# Designing a minibinder against a bacterial response regulator

The target is a bacterial response regulator.

Target sequence: MAEPTVLVVDDSPTVRKIVQMTLQREHIRVITVGDGLSALTSVADEMPAVILLDIQLPRMDGYQICQIIRKNLQFRQIPIIMLSGKDGLFDKMRGRLAGSTEYLTKPFDSVELVQTVKKHLANWQERVPSQQEGARHRLRYRG

Starting binder sequence: MIDEDDKALTPEEIEDIFAFVREKAAEYAGSPNGDRPGRRTAFMLAALIYVLENGNASLARELLKRLKKQ

This is the structural model for those sequences.
Amino acid sequence: MAEPTVLVVDDSPTVRKIVQMTLQREHIRVITVGDGLSALTSVADEMPAVILLDIQLPRMDGYQICQIIRKNLQFRQIPIIMLSGKDGLFDKMRGRLAGSTEYLTKPFDSVELVQTVKKHLANWQERVPSQQEGARHRLRYRG
Amino acid sequence: MIDEDDKALTPEEIEDIFAFVREKAAEYAGSPNGDRPGRRTAFMLAALIYVLENGNASLARELLKRLKKQ
């Protein structure tokens, strides 16, 4: 049942399609959404293994979405890769303060995208909180 | 530059939102967040609190509408 899924959040239909096709060639399950509120519901519904998150979203930007996810104990460990048209030092620092895992500057090539996503998918089994999936718990948080 | 749209939410609206959040949080506090609807509701309530604390009235209204439709 729990299949690793990559959630792509970008308000550009072209970017969503390109990323979806690129990752699907690698046999990665992909869900795409176009706005921040849909991203939050998708995180809760799908519990994605990796999130690709555009910073420049209408209404609720990528930094806000990242901060909200990081406050939730069930989702705070999900790798978030920020997508930005800017690579300035302050933009990268702001991403890290919001809790992002990595930062990709647009335009990015397909090799860079796939390598970054696969890097974070490799540890999916070990990052999933086990309480809600019936696995024996790592009770370290209780001990 | 101060957010001028906070006055779009009246004090009564803010109290109603917090009462709704407390009621929904209590409904789910005694249940595991193992099913998808419960997980979604709990997370969206946390998002609503975050948005209220950051003073974005229009986003708070949109979140509340989505939560009430469920």

Every structure here is a computer model, and every effect on binding is predicted from those models rather than measured.

## The binder's helices at the target surface

What does F18R+L59M do to the starting design? The pair is expected to enhance affinity, and this design becomes the incumbent, the one on which further substitutions are made. The starting binder cannot be placed reliably on the target, whereas now M59, in binder helix 3, rests against target M60. R18, in helix 1, makes no lasting contact. The meeting of methionines is a plausible cause, but the two substitutions are not tested apart.

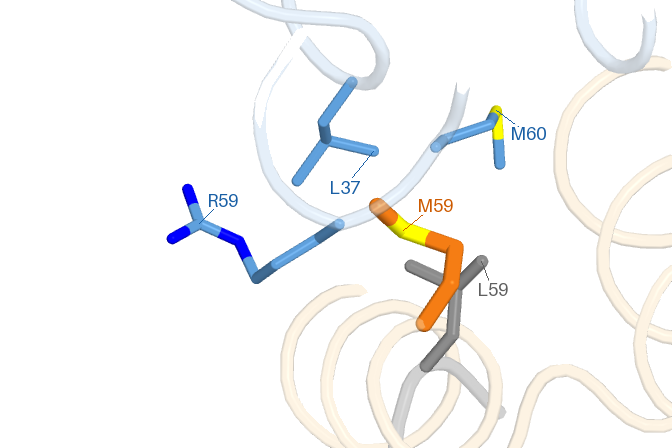
L59M beside target L37, R59 and M60, with the old side chain gray, the new one orange and target residues blue. Only one of the repeated predictions is pictured each time, with dashes for its possible hydrogen bonds; some don't hold up in repeat predictions, and the text doesn't count them.

What about F43I, alone, in helix 2? It is expected to enhance affinity and is kept. Phenylalanine lies against target L40, V43, A44, I68, I69, N72 and F75, of which isoleucine retains L40, V43 and F75. Elsewhere, the backbone of binder S58 gains a hydrogen bond to target R59, while binder Y50 and N56 let go of target K71 and Q64, respectively. The compact side chain may fit this hydrophobic patch better despite touching less of it.

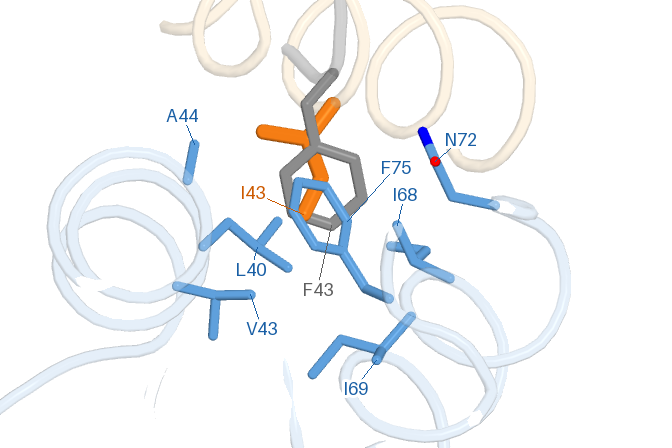
F43I among target L40, V43, A44, I68, I69, N72 and F75.

How does the binder respond to R39K+R40A, a turn earlier in that helix? These substitutions are expected to reduce affinity sharply and are dropped. In the incumbent, R39 hydrogen-bonds to the backbone of target A44 and lies along target M47, Q74 and F75. Binder R40 leans on target T41 and forms a salt bridge with target D45. Alanine cannot make that bridge, and lysine lacks arginine's broad guanidinium group. Either loss could explain why no reliable binding arrangement remains.

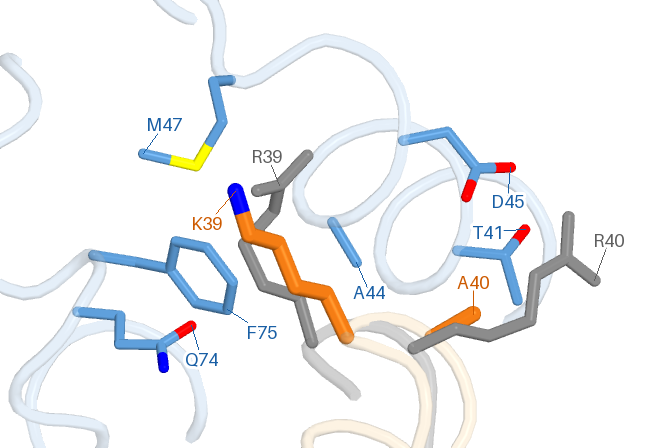
R39K+R40A with target T41, A44, D45, M47, Q74 and F75.

And Y50F+V51A, at the far end of helix 2? Predicted affinity is about the same, so the incumbent stays. F50 covers target Q64, Q67 and I68 as tyrosine does, but without the hydrogen bond to Q67. A51 gives up valine's faint contact with target M60. The ring at binder position 50 seems to serve without its hydroxyl.

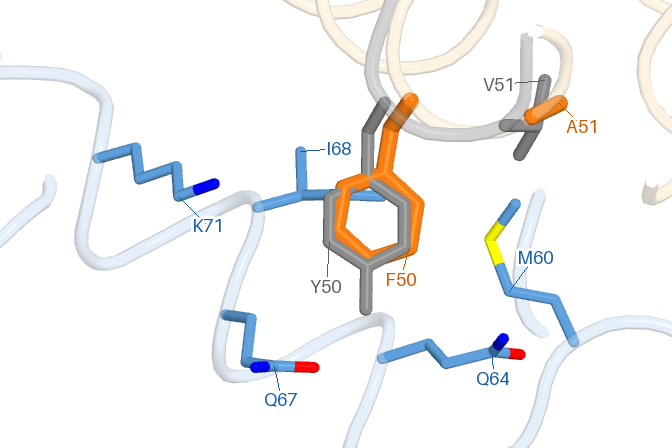
Y50F+V51A near target M60, Q64, Q67, I68 and K71.

What follows from S31R+V51N? The combination is expected to enhance affinity, and both substitutions carry forward. The contacts do not explain why: binder loop position 31 stays out of the interface, and N51 only grazes target M60, as valine does.

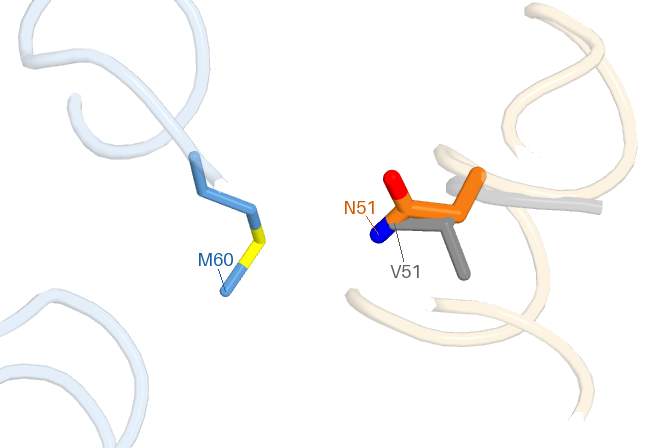
V51N next to target M60.

## Around target L37 and R59

Where does P37A+L63T lead? It is expected to enhance affinity and gives a new incumbent. Binder position 37, in helix 2, has no regular partner before or after, and T63, in helix 3, meets target L37 just as leucine does. Elsewhere, binder M44 reaches target T41 and binder R66 gains a salt bridge with target D35, while binder E62 loses its bridge to target R59. Removing a proline may let helix 2 settle differently, though the threonine could also be responsible.

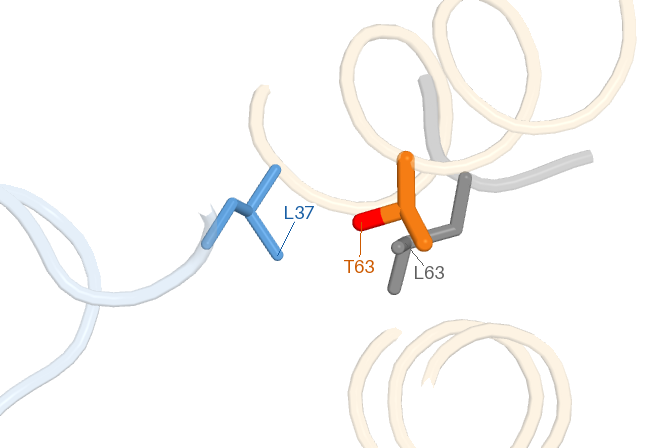
L63T next to target L37.

What happens with N56S+E62R? The pair is expected to reduce affinity and is set aside. In the loop before helix 3, N56 hydrogen-bonds to the backbone of target R59, a link that the shorter serine loses. Binder E62 rests on target L37, whereas R62 lies against target R59, bringing positive charges together. Repulsion, the missing bond or both could account for the decline.

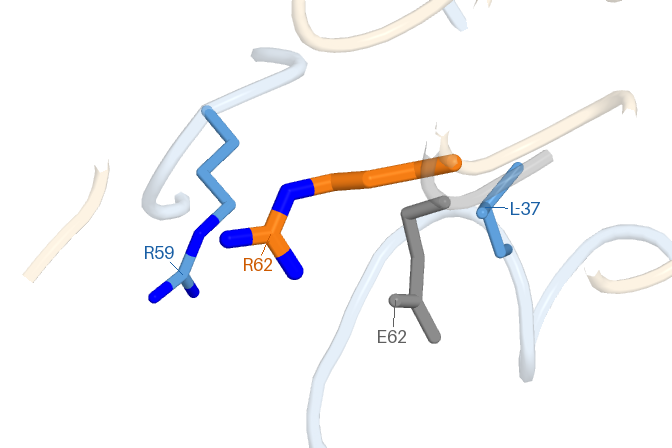
E62R with target L37 and R59.

How does A42M+E62A compare with the incumbent? Affinity is expected to hold about level, and the design is not adopted. Position 42 in helix 2 only brushes target N72, even as methionine, and binder A62 has just glancing contact with target L37 and R59. This suggests that the glutamate at 62 contributes little.

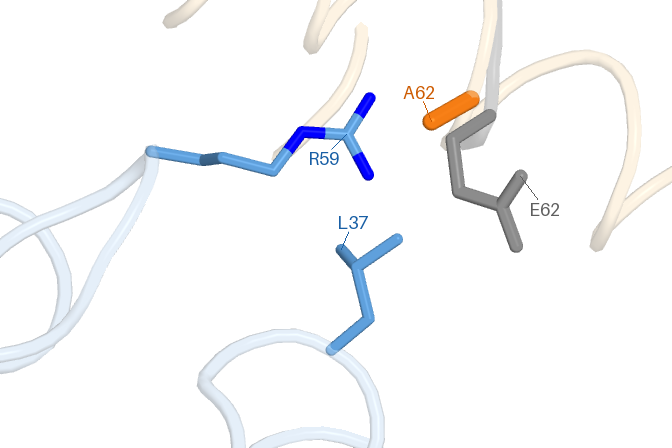
E62A with target L37 and R59.

## The hydrophobic patch and its charged borders

What is the effect of I43E+R66K? It is expected to reduce affinity greatly, and the incumbent stands. The model no longer finds a dependable placement for the binder. I43 normally sits among target L40, V43 and F75, where burying a carboxylate would probably be costly. But binder R66 has roles too, bridging to target D35, hydrogen-bonding to target S38 and resting on target L37, so the blame cannot go to position 43 alone.

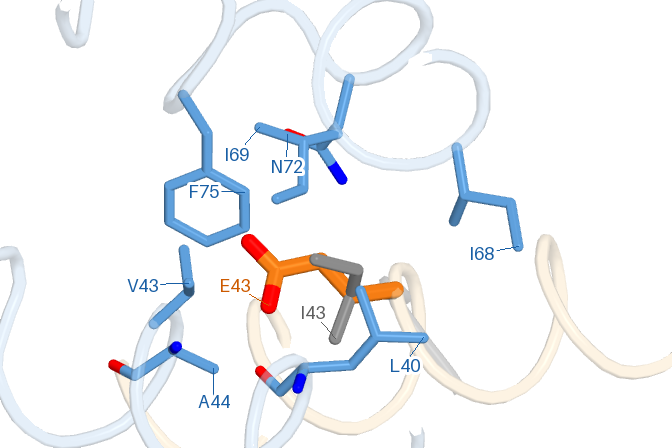
I43E laid onto the incumbent's pose, with target L40, V43, A44, I68, I69, N72 and F75.

What of R36N+N51I, at opposite ends of helix 2? A large reduction in affinity is expected, and neither is kept. Binder R36 lies against target D45, while N36 merely skims target A44 and D45. Binder position 51 still just grazes target M60. Other contacts shift: binder R40 leaves target T41, binder N56 loses its bond to the target R59 backbone, and binder M59 trades target L37 for Q64. Removing a positive charge beside target D45 may unsettle the interface, although isoleucine could contribute.

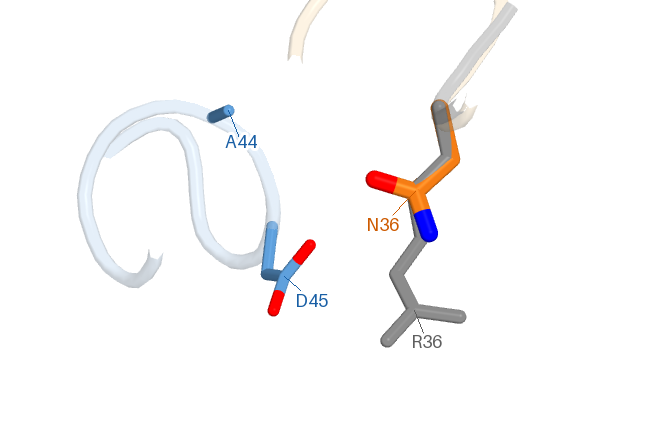
R36N near target A44 and D45.

How do the conservative substitutions R39K+I43L fare? They are expected to reduce affinity and are discarded. K39 still meets target A44, Q74 and F75, but loses target M47 and the backbone hydrogen bond to A44. L43 keeps isoleucine's partners and adds target A44 and N72, and binder N51 settles onto target M60. The added contacts apparently fail to make up for the arginine, or else leucine's shape suits the patch less well.

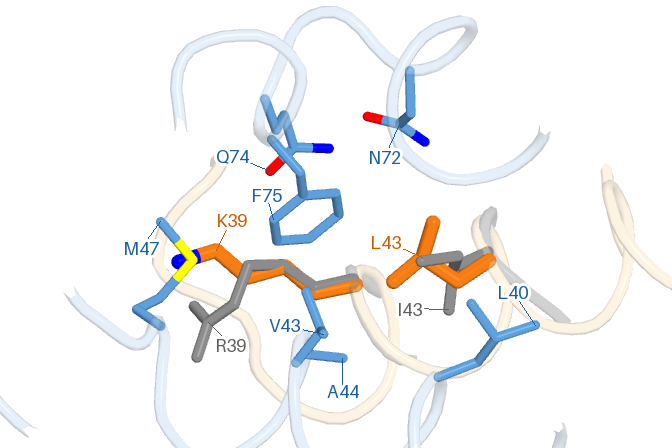
R39K+I43L with target L40, V43, A44, M47, N72, Q74 and F75.

What does R36D+I43R bring? It is expected to reduce affinity severely, leaving the incumbent in place. No trustworthy complex emerges. Judging from the incumbent, binder D36 would face the like charge of target D45, and binder R43 would push a long, charged side chain among target L40, V43 and F75. Either could be disruptive.

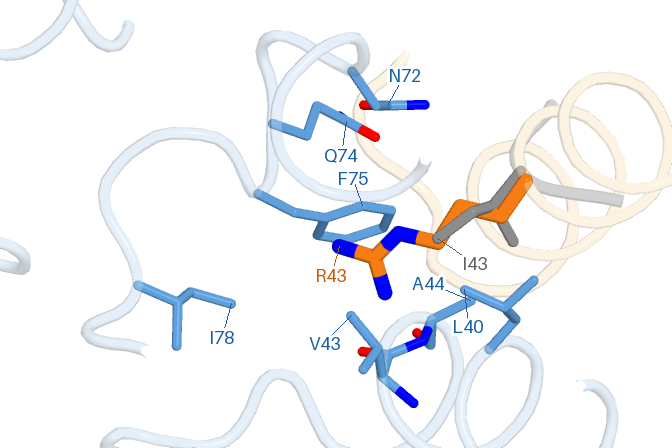
I43R laid onto the incumbent's pose, with target L40, V43, A44, N72, Q74, F75 and I78.

And R36K+E62D, which preserves both charges? Little change in affinity is expected, and the incumbent remains. K36 takes arginine's place against target D45, consistent with positive charge being what counts there. D62 exchanges contact with target L37 for a salt bridge to target R59, with no evident net benefit to the design.

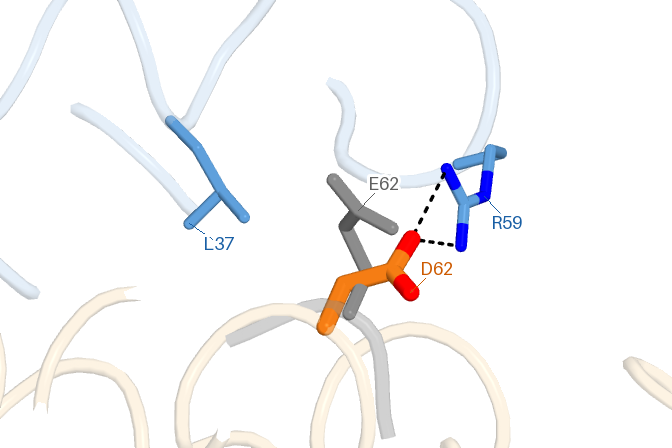
E62D with target L37 and R59.

What comes of R39L+M59E? The pair is expected to reduce affinity steeply and is rejected. L39 holds on to target Q74 and F75 but loses target A44 and M47, including the backbone hydrogen bond, which a leucine side chain cannot donate. E59 keeps methionine's contacts with target L37, R59 and M60 and adds a salt bridge to R59, while binder N56 loses its bond to that residue's backbone. The new bridge seems insufficient to offset these losses.

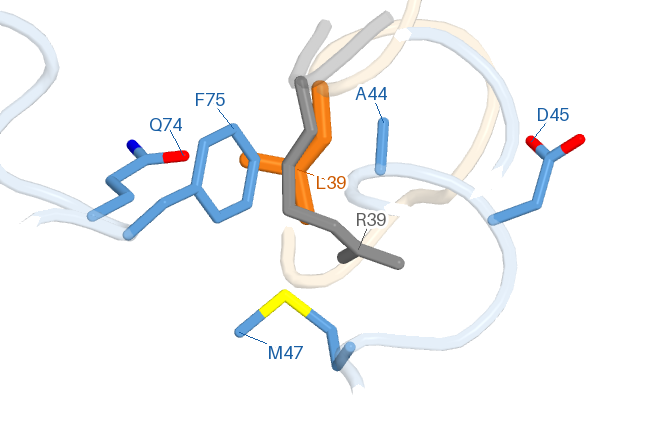
R39L with target A44, D45, M47, Q74 and F75.

## Facing target N72

What does A46T+K65R do? It is expected to enhance affinity, and the design takes over as incumbent. In helix 2, A46 scarcely reaches target I68, whereas T46 nestles against target I68 and K71 and hydrogen-bonds to target N72. Binder I43 also gains contact with N72. Threonine offers both a methyl and a hydroxyl to this partly polar surface. Since position 65 in helix 3 stays clear of the target, T46 is the likelier cause, though it is not tested alone.

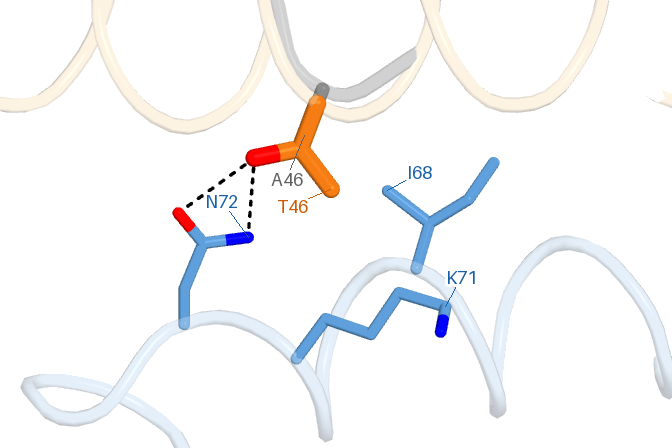
A46T beside target I68, K71 and N72.

What about A42S, one helical turn away? Affinity is expected to stay much the same, so alanine is retained. Where alanine hardly meets target N72, serine hydrogen-bonds to it through both backbone and side chain, and binder Y50 gains target K71. However, binder R39, R40 and M44 lose contact with target Q74, T41 and L37, respectively. The gains and losses may cancel.

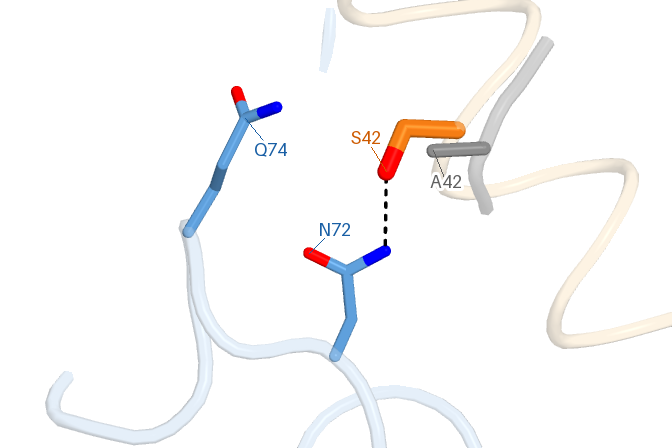
A42S beside target N72 and Q74.

## The whole interface

The best design carries F18R+S31R+P37A+F43I+A46T+V51N+L59M+L63T+K65R. Together these substitutions are expected to enhance affinity greatly over the start, and the interface is modelled with confidence.

Final sequence: MIDEDDKALTPEEIEDIRAFVREKAAEYAGRPNGDRAGRRTAIMLTALIYNLENGNASMARETLRRLKKQ

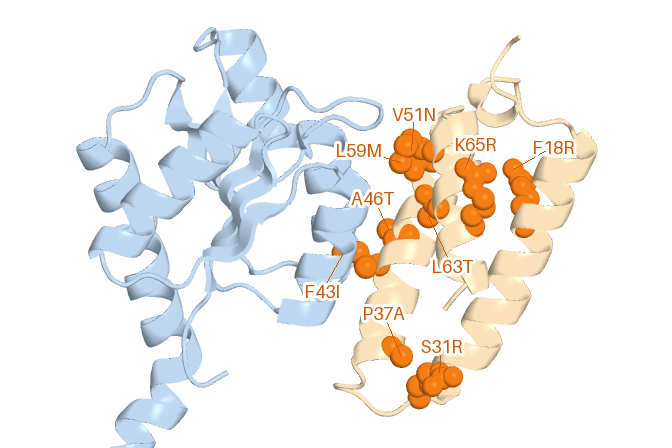
The final complex, with the target pale blue, the binder pale orange and side chains that differ from the start as orange spheres.

So what does this target want from a binder? The predictions favor a helix 2 with a hydrophobic middle: isoleucine at 43 against target L40, V43 and F75, supported by M44 on target L37 and T41 and by A47 on target I68. They also favor threonine at 46, bonded to target N72, and accept either tyrosine or phenylalanine at 50. Early in the helix, they favor arginine at 39 for the target A44 backbone, with positive side chains at 36 and 40 facing target D45. Beyond helix 2, binder N56 holds the target R59 backbone, binder M59 covers target L37, R59 and M60, and binder E62 and R66 rest on target L37.

With the caution that these lessons come from paired substitutions, the predictions argue against a charge at binder position 43, replacing R39, removing the positive charge at 36 or 40, breaking the N56 hydrogen bond, and placing arginine at 62 beside target R59.